# Nanobody mutations against MORN repeat-containing protein 2

A phenylalanine on a β-strand, with tyrosines nearby, marks the binding site on the target, MORN repeat-containing protein 2 isoform X4 from Eumetazoa. The site extends from this aromatic patch into more polar strands and loops.

Target sequence: MLPAMAGHDVFKVSFVFPNKDKYDGECTRTPDGVLERNGNGVHTTPNGITYKGNWKNDKMNGLGRLEHPSGAVYEGEFKDNMFHGTGTYTFPNGAKYIGNFNENKRPGTQTFLH

Starting nanobody (VHH): QVQLVETGGGLVQAGGSLRLSCAASGNLSSINNLGWYRQAPGKQRELVAAILPNGATDYADSVQGRFTISRDNAKNAVYLQMNSLTPEDTAVYFCNAQSGLLGPDGDDYDYWGQGTQVTVSS

Folding the sequences together gives this model.
């Protein structure tokens, strides 16, 4: 008898979306037959935006690096396509912010000192 | 999908102040960066100020101490308070939003407003 967890084996793809975005990495297939990005992979856009890192259910989730051709770069943790946890953001002029991005946190949560 | 609408530009004397507003509509939950850029005649578009979702900011050296970027998440708006204006601040100012939504549901990863003219006279 097969376990109740049948269905979502991870496999590698190289895929070009109709909008010309590209994905090279790990995917799963949903019960409805839809491919979802799941695992480690690289996603690029025609405009030069690049994400390299972890994916969960078609969303950036886990550790990753998102680069924008303007020079903006985020490297750190993602949750559901959002910056999350500790990360480094490089602004287009090269300035860097290192800090916490949890749920676009309220500024005051980062000012407590011991 | 995100739409950006700028207001608050105009003519002001040197030393004066203006406040630019950018109203955003659409799904903003995936927006990773909001900012203001400007383009003066004959110049390339340059970053003026940017604000991250957590409130961290960056400014161009030429505006540091004079301009303040802020956001109001409840109103889905970003603002640029411009003080101590000089004729060198004359430009079209553009609101920008950068999305982290990648893949087939992503439309454009950069969203731009139409621009608003700021003119600073002596």
């Amino acid at each position: 008898m097969l376990p109740a967890m049948a269905g979502h084996d991870v496999f590698k793809v190289s895929f070009v979306f109709p909008n010309k975005d590209k994905y090279d990495g790990e995917c799963t297939r949903t019960p409805d037959g839809v491919l979802e990005r799941n695992g480690n992979g690289v996603h690029t856009t025609p405009n030069g935006i690049t994400y390299k890192g972890n994916w969960k259910n078609d969303k950036m989730n886990g550790l990753g690096r998102l680069e924008h051709p303007s020079g903006a770069v985020y490297e750190g943790e993602f949750k559901d396509n959002m910056f999350h946890g500790t990360g480094t953001y490089t602004f287009p002029n090269g300035a860097k912010y290192i800090g916490n991005f949890n749920e676009n946190k309220r500024p005051g949560t980062q000012t407590f000192l011991h | 999908q995100v739409q950006l609408v700028e207001t608050g530009g105009g003519l002001v004397q040197a030393g004066g102040s203006l406040r630019l507003s950018c109203a955003a509509s659409g799904n903003l939950s995936s927006i990773n960066n909001l900012g203001w850029y400007r383009q003066a005649p004959g110049k390339q578009r340059e970053l003026v100020a940017a604000i991250l979702p957590n409130g961290a900011t960056d400014y161009a050296d030429s505006v540091q101490g004079r301009f303040t970027i802020s956001r109001d998440n409840a109103k889905n708006a970003v603002y640029l308070q411009m003080n101590s204006l000089t004729p060198e601040d004359t430009a079209v100012y553009f609101c920008n939003a950068q999305s982290g939504l990648l893949g087939p549901d992503g439309d454009d990863y950069d969203y731009w407003g139409q621009g608003t003219q700021v003119t600073v006279s002596s």

All structures here are predicted, and every outcome is computed from the modelled interface rather than measured. Numbering runs sequentially along each chain, not by an antibody scheme. Residues belong to the nanobody unless marked as the target's. Each variant is made from and compared with the reference, the best design so far.

Variant 1. D58, in the CDR2 binding loop, rests against target F91 and hydrogen-bonds to target N93. What does D58K do?

Result: Computed binding goes down sharply, and the starting design remains the reference. The variant cannot be placed reliably on the target, so its contacts are unknown. A long, positively charged lysine may be a poor neighbour for the aromatic ring.

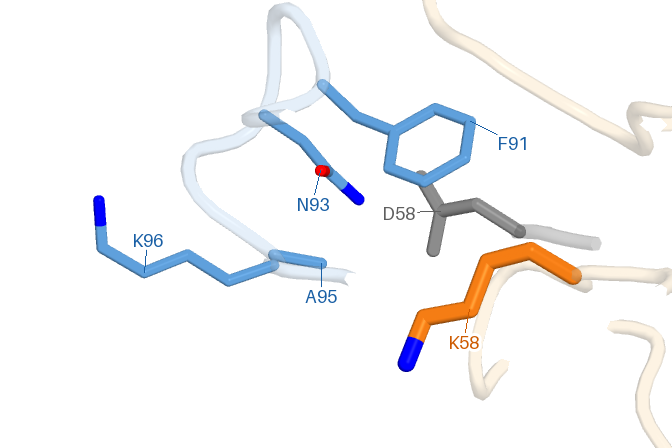
D58K, with the old side chain in gray, the new one in orange, and target F91, N93, A95 and K96 in blue. These views use one predicted model apiece and draw its polar contacts as dashes; a bond that most other predictions lack is treated as absent in the text.

Variant 2. P53 touches target N104, D58 meets target F91 and N93, and Y109 in CDR3 hydrogen-bonds to target D21 while lying against target T45 and I49. How does P53R/D58K/Y109D fare?

Result: It scores far below the reference, with no dependable binding pose. D58K does the same alone, so this says little about the other two mutations.

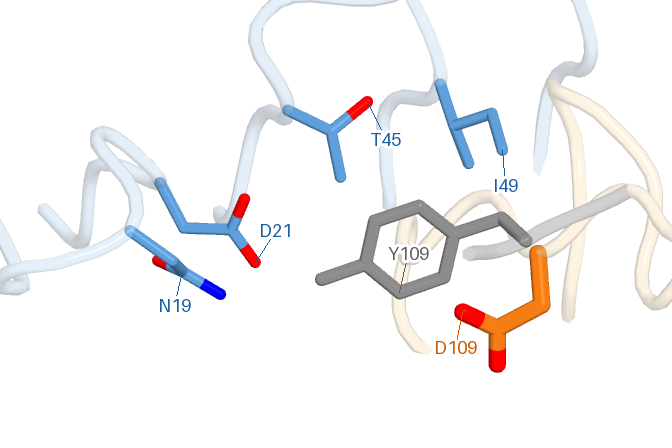
Y109D, overlaid on the reference pose, with target N19, D21, T45 and I49.

Variant 3. S29 in CDR1 grazes target M82, P53 contacts target N104, and the backbone of G103 in CDR3 hydrogen-bonds to target N19 and D21. What follows from S29G/P53Q/G103R?

Result: The combination is expected to hurt badly, and no trustworthy complex emerges. Arginine might crowd the place where CDR3's backbone approaches the target, but any of the three mutations could be responsible.

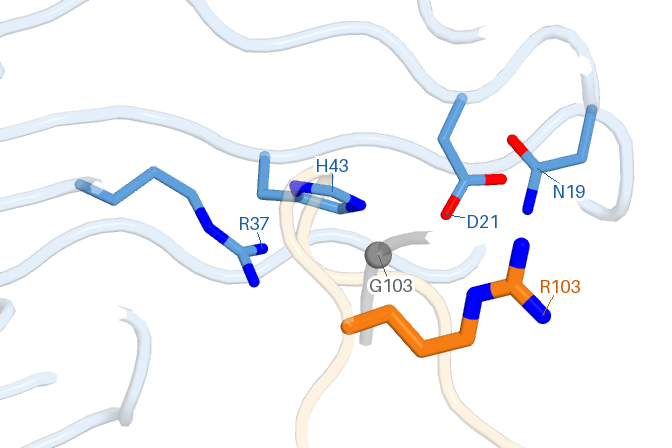
G103R, overlaid on the reference pose, with target N19, D21, R37 and H43.

Variant 4. G106 in CDR3 only brushes target N19. Does G106S change anything?

Result: Computed binding holds about level, and the reference is kept. S106 hydrogen-bonds to target N19 through its backbone, so the added hydroxyl group seems to contribute little.

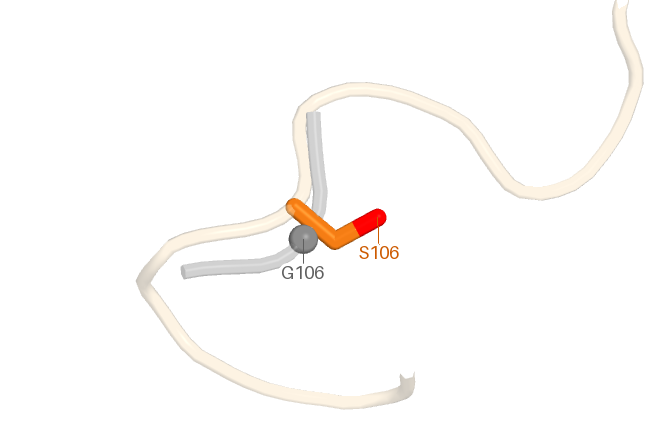
G106S, with no target residue near enough to be drawn.

Variant 5. The G103 backbone bonds to target N19 and D21, while Y109 engages target D21, T45 and I49. What is the effect of G103S/Y109D?

Result: Computed binding goes far down, leaving the pose uncertain. Aspartate near target D21 could be repelled, but with both neighbours of that residue changed at once, the cause stays open.

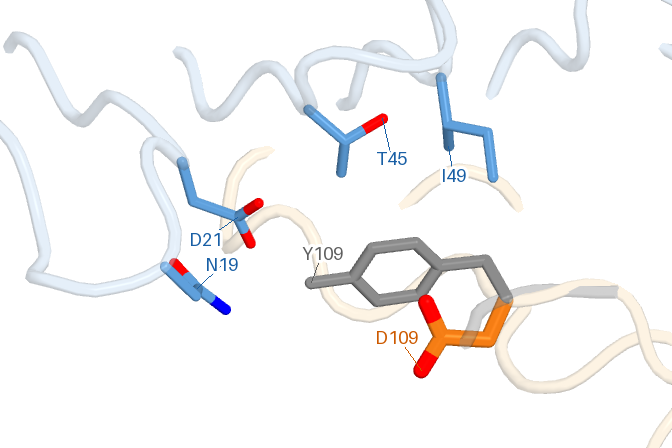
Y109D, superimposed on the reference pose, beside target N19, D21, T45 and I49.

Variant 6. Y59 in CDR2 makes glancing contact with target N93, and Y109 lies across target D21, T45 and I49. Where does Y59P/Y109V land?

Result: It scores below the reference, and the nanobody shifts on the target. P59 has no lasting contact, while V109 loses the hydrogen bond and merely skims target N47 and I49. Either the lost tyrosine contacts or proline's backbone constraint could explain the drop.

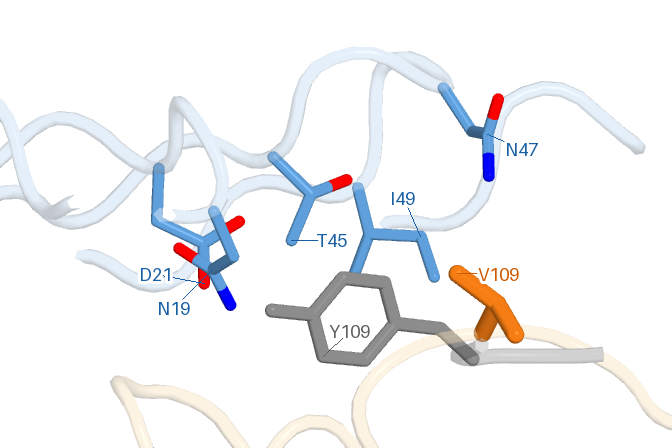
Y109V with target N19, D21, T45, N47 and I49.

Variant 7. Within CDR2, P53 meets target N104, A56 leans on target Y97, and D58 contacts target F91 and N93. What happens with P53G/A56S/D58L?

Result: This set is expected to hurt greatly and yields no reliable pose. Glycine may loosen the loop, serine adds polarity beside a ring, and leucine's side chain cannot hydrogen-bond, but these effects cannot be separated.

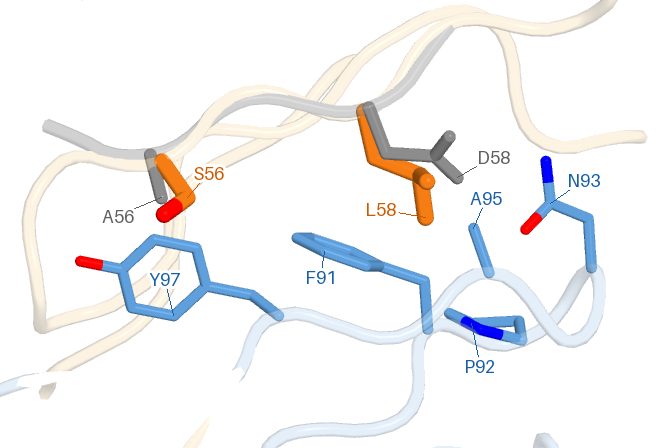
D58L and A56S, overlaid on the reference pose, with target F91, P92, N93, A95 and Y97.

Variant 8. P53 sits against target N104, D58 against target F91 and N93, and G106 just within reach of target N19. How does P53N/D58N/G106S compare?

Result: Computed binding goes up, and all three mutations enter the new reference. N53 nestles against target M82 and F83 and hydrogen-bonds to the latter's backbone. N58 keeps the aspartate's contacts without its charge, and S106 stays peripheral. Since G106S alone changes little, the gain probably comes from one or both CDR2 mutations.

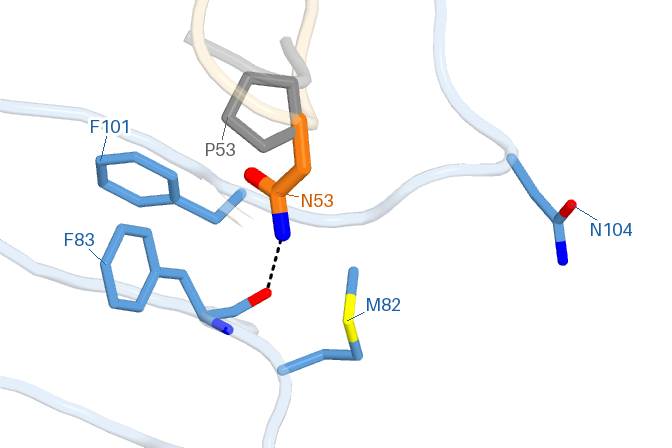
P53N with target M82, F83, F101 and N104.

Variant 9. In this reference, N32 in CDR1 touches target M82 and F83 and hydrogen-bonds to the backbone of target N81 and F83. Y109 now rests on target I49, L66 and H68. What does N32D/Y109D do?

Result: The pair is expected to hurt and is dropped. D109 finds hydrogen bonds to target T45 and N47, but D32 and N53 both lose theirs to the target backbone. Aspartate lacks asparagine's side-chain donor, which plausibly disrupts that network, though Y109D may share the blame.

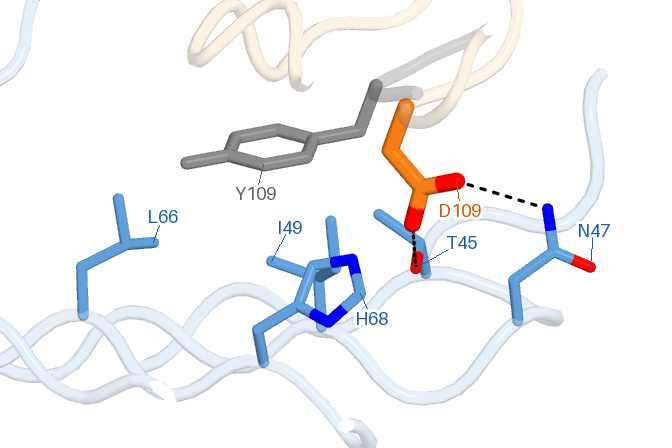
Y109D with target T45, N47, I49, L66 and H68.

Variant 10. L102 in CDR3 presses on target H43, and its backbone hydrogen-bonds to target R37. What comes of L102A?

Result: Computed binding goes down. The pose moves, leaving A102 in faint contact with target R37, D58 and N81. L101 settles onto target H43 and M60, but the bonds from N53 to target F83 and from G103 to target N19 disappear. A bulky side chain at 102 appears to help seat the nanobody.

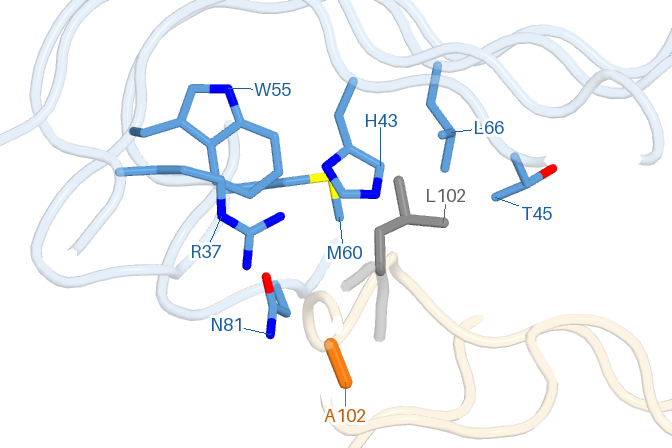
L102A amid target R37, H43, T45, W55, M60, L66 and N81.

Variant 11. L101 in CDR3 scarcely reaches target N81, and the G103 backbone bonds to target N19 and D21. How does L101N/G103L score?

Result: It scores about even with the reference, which stays. N101 hydrogen-bonds to target N81. L103 loses the bond to target D21 but keeps the one to target N19, joined there by the P104 backbone. Gains and losses may cancel, and glycine is evidently not essential at 103 in this pairing.

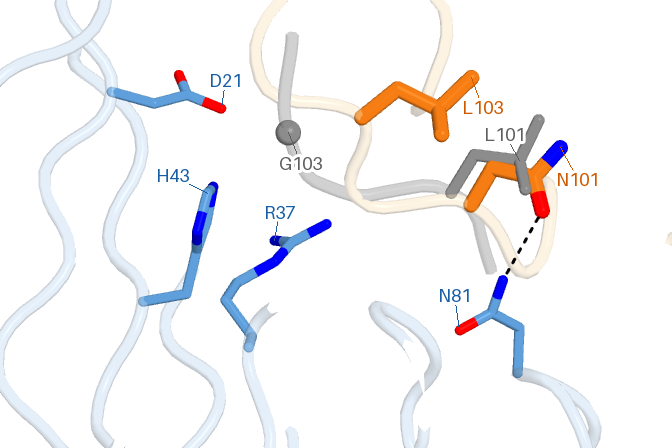
G103L and L101N with target D21, R37, H43 and N81.

Variant 12. S29 lightly touches target M82, while D110 in CDR3 lies against target H68 and hydrogen-bonds to it. What is expected of S29K/D110G?

Result: It scores below the reference. Neither new residue holds a consistent contact with the target. Losing the interaction with target H68 is the likelier cause, since S29 has little contact to lose.

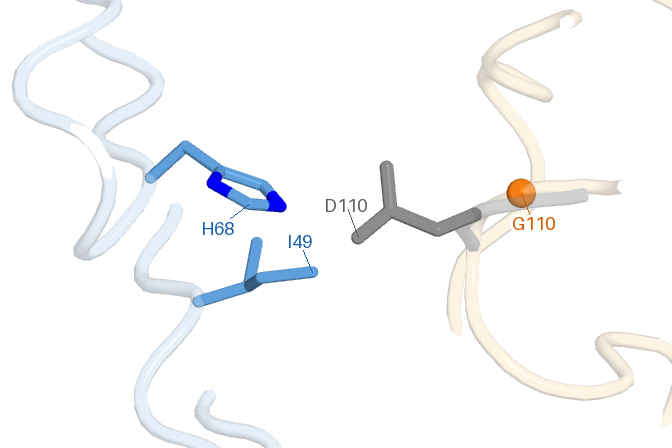
D110G with target I49 and H68.

Variant 13. N33 in CDR1 hydrogen-bonds to target Y89. Which way does N33V move computed binding?

Result: It goes up, and the variant becomes the reference. V33 fits against target F83 and Y89, and L52 regains contact with target Y97. A compact nonpolar side chain seems to suit these rings better than an amide, whose hydrogen bond must offset the cost of shedding water.

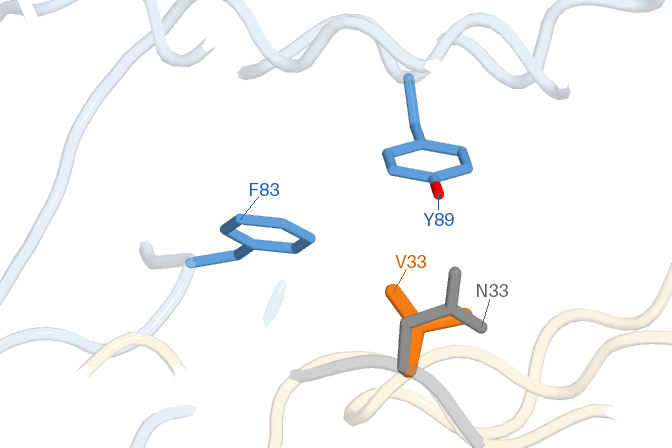
N33V with target F83 and Y89.

Variant 14. D110 still hydrogen-bonds to target H68. What does D110W bring?

Result: The mutation is expected to help and is carried forward. W110 spreads over target H68, S70 and A72. Its broad indole ring probably buries enough surface to outweigh the lost hydrogen bond.

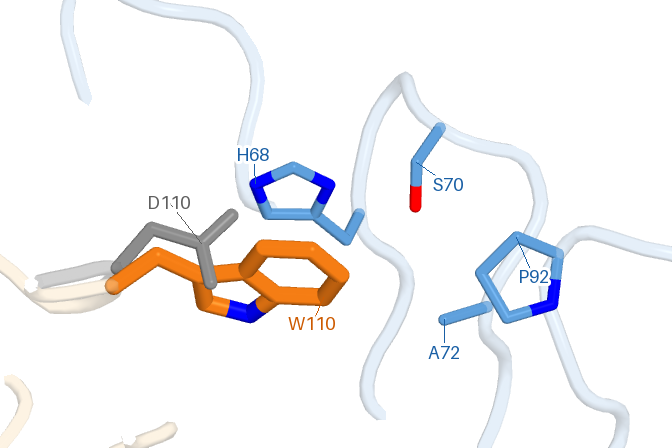
D110W with target H68, S70, A72 and P92.

Variant 15. N32 bonds to the backbone of target N81 and F83. Y109 here bonds to target D21 and touches target T45 and I49. How does N32K/Y109V fare?

Result: Computed binding goes down steeply. K32 keeps the bond to target N81, but it and N53 both lose theirs to target F83, and V33 comes away from that ring. V109 contacts only target I49. Disruption around target F83 again seems likely to matter, although the two mutations are not separated.

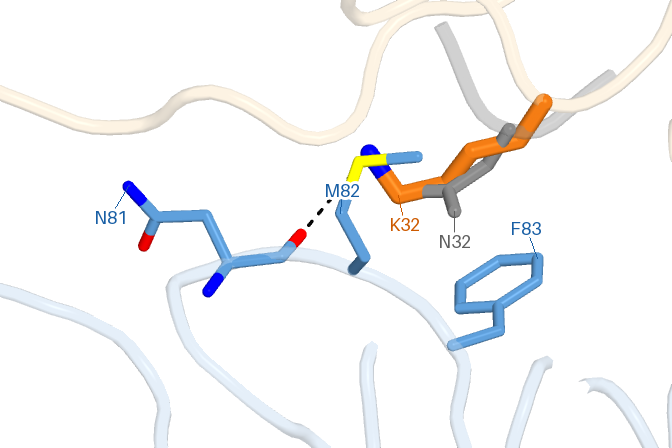
N32K with target N81, M82 and F83.

Variant 16. N58 touches target F91 and hydrogen-bonds to target N93, while Y109 contacts target D21, T45 and I49. What is the effect of N58F/Y109D?

Result: The variant scores above the reference and replaces it. F58 lies against target F91, A95 and F112, and D109 hydrogen-bonds to target H68. The G103 backbone bonds to target D21, while D108 reaches target T45 and comes close to the like charge of target D21. Wider nonpolar contact at 58 is a plausible source of the gain, but the new CDR3 contacts may contribute too.

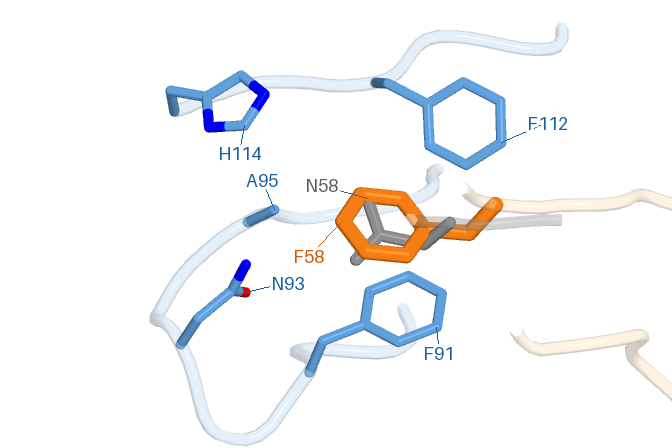
N58F with target F91, N93, A95, F112 and H114.

Variant 17. V33 sits against target F83 and Y89, G55 in CDR2 has no regular contact, and D109 bonds to target H68. What happens with V33R/G55S/D109Y?

Result: Together they are expected to hurt severely. R33 hydrogen-bonds to target Y89 but leaves target F83, and S55 remains unengaged. Y109 bonds to target N19 and D21 and rests on target T45 and I49. Because earlier references tolerate Y109, the long, charged arginine among aromatic rings is the leading suspect, though unproven.

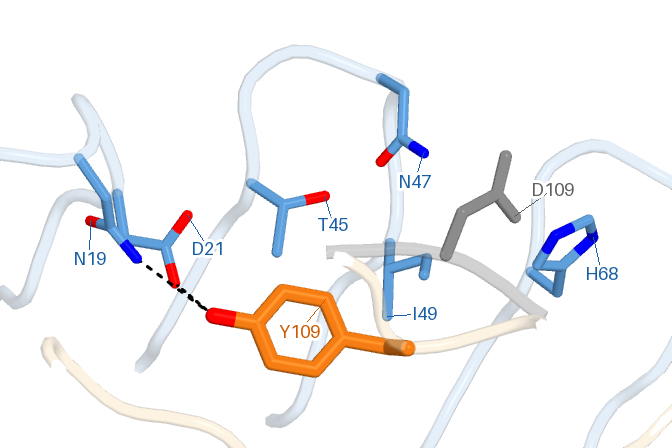
D109Y with target N19, D21, T45, N47, I49 and H68.

Variant 18. W110 covers target H68, S70 and A72. How does W110T compare?

Result: It scores far below the reference. T110 hardly reaches target H68, and D108 loses its contacts with target T45 and N47, although D109 picks up target I49. Threonine is probably too small to cover this surface or support the neighbouring stretch of loop.

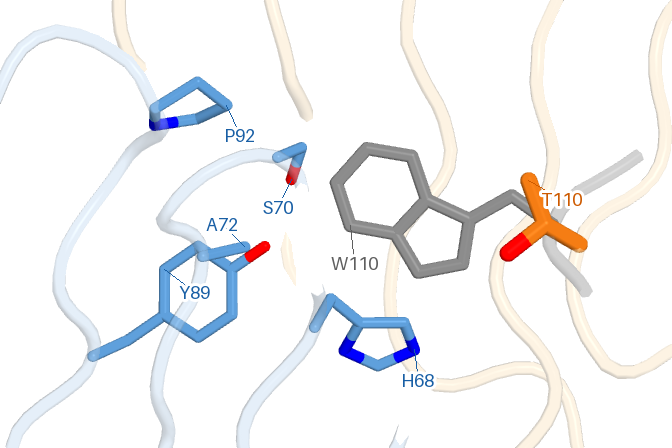
W110T with target H68, S70, A72, Y89 and P92.

Variant 19. L102 rests on target H43, with its backbone bonded to target R37. What does L102M do?

Result: Computed binding is essentially unchanged, so leucine stays. M102 keeps those contacts and also reaches target I49 and Y51, while G103 loses its bond to target D21. Methionine seems to supply the nonpolar bulk that alanine lacks, with no net benefit from its extra reach.

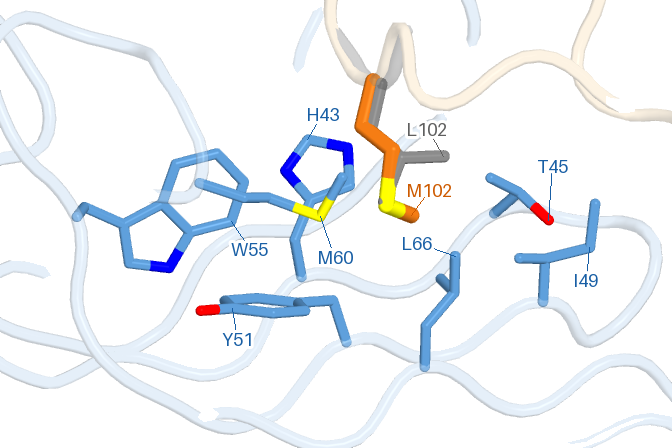
L102M amid target H43, T45, I49, Y51, W55, M60 and L66.

The best design overall is variant 16. It carries N33V/P53N/D58F/G106S/Y109D/D110W relative to the starting nanobody, scores far above it, and has a confidently predicted interface.

Final sequence: QVQLVETGGGLVQAGGSLRLSCAASGNLSSINVLGWYRQAPGKQRELVAAILNNGATFYADSVQGRFTISRDNAKNAVYLQMNSLTPEDTAVYFCNAQSGLLGPDSDDDWYWGQGTQVTVSS

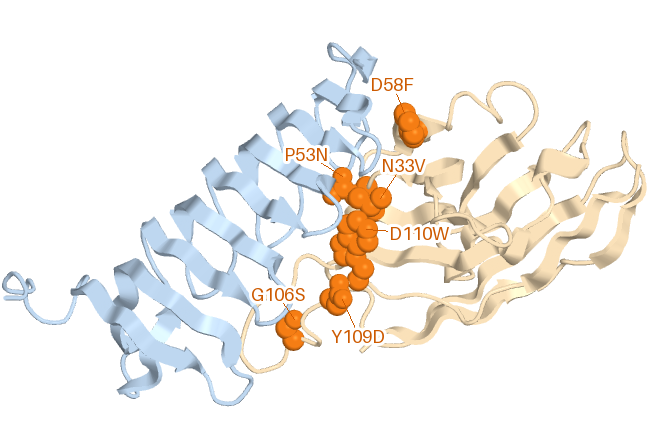
The whole final complex, with the target in pale blue, the nanobody in pale orange, and side chains that differ from the start as orange spheres.

Against this target, the predictions favor nonpolar cover for the aromatic patch. Compact V33 meets target F83 and Y89, L52 spans target Y89, F91, Y97 and F101, and F58 reaches target F91, A95 and F112, though F58 is tested only together with D109. In CDR3, they favor a broad ring at 110 over target H68, S70 and A72, and leucine or methionine at 102 against target H43.

The favored polar contacts often involve a backbone. Asparagines at 32, 53 and 54 bond to the target's main chain, while the main chain at 102 and 103 bonds to target R37, N19 and D21. Position 109 accommodates tyrosine or aspartate depending on context, and is never mutated alone.

The predictions argue most directly against lysine at 58 and small side chains at 102 or 110. With less certainty, because other mutations accompany them, they also disfavor charged residues at 32 or 33, beside target F83 and Y89.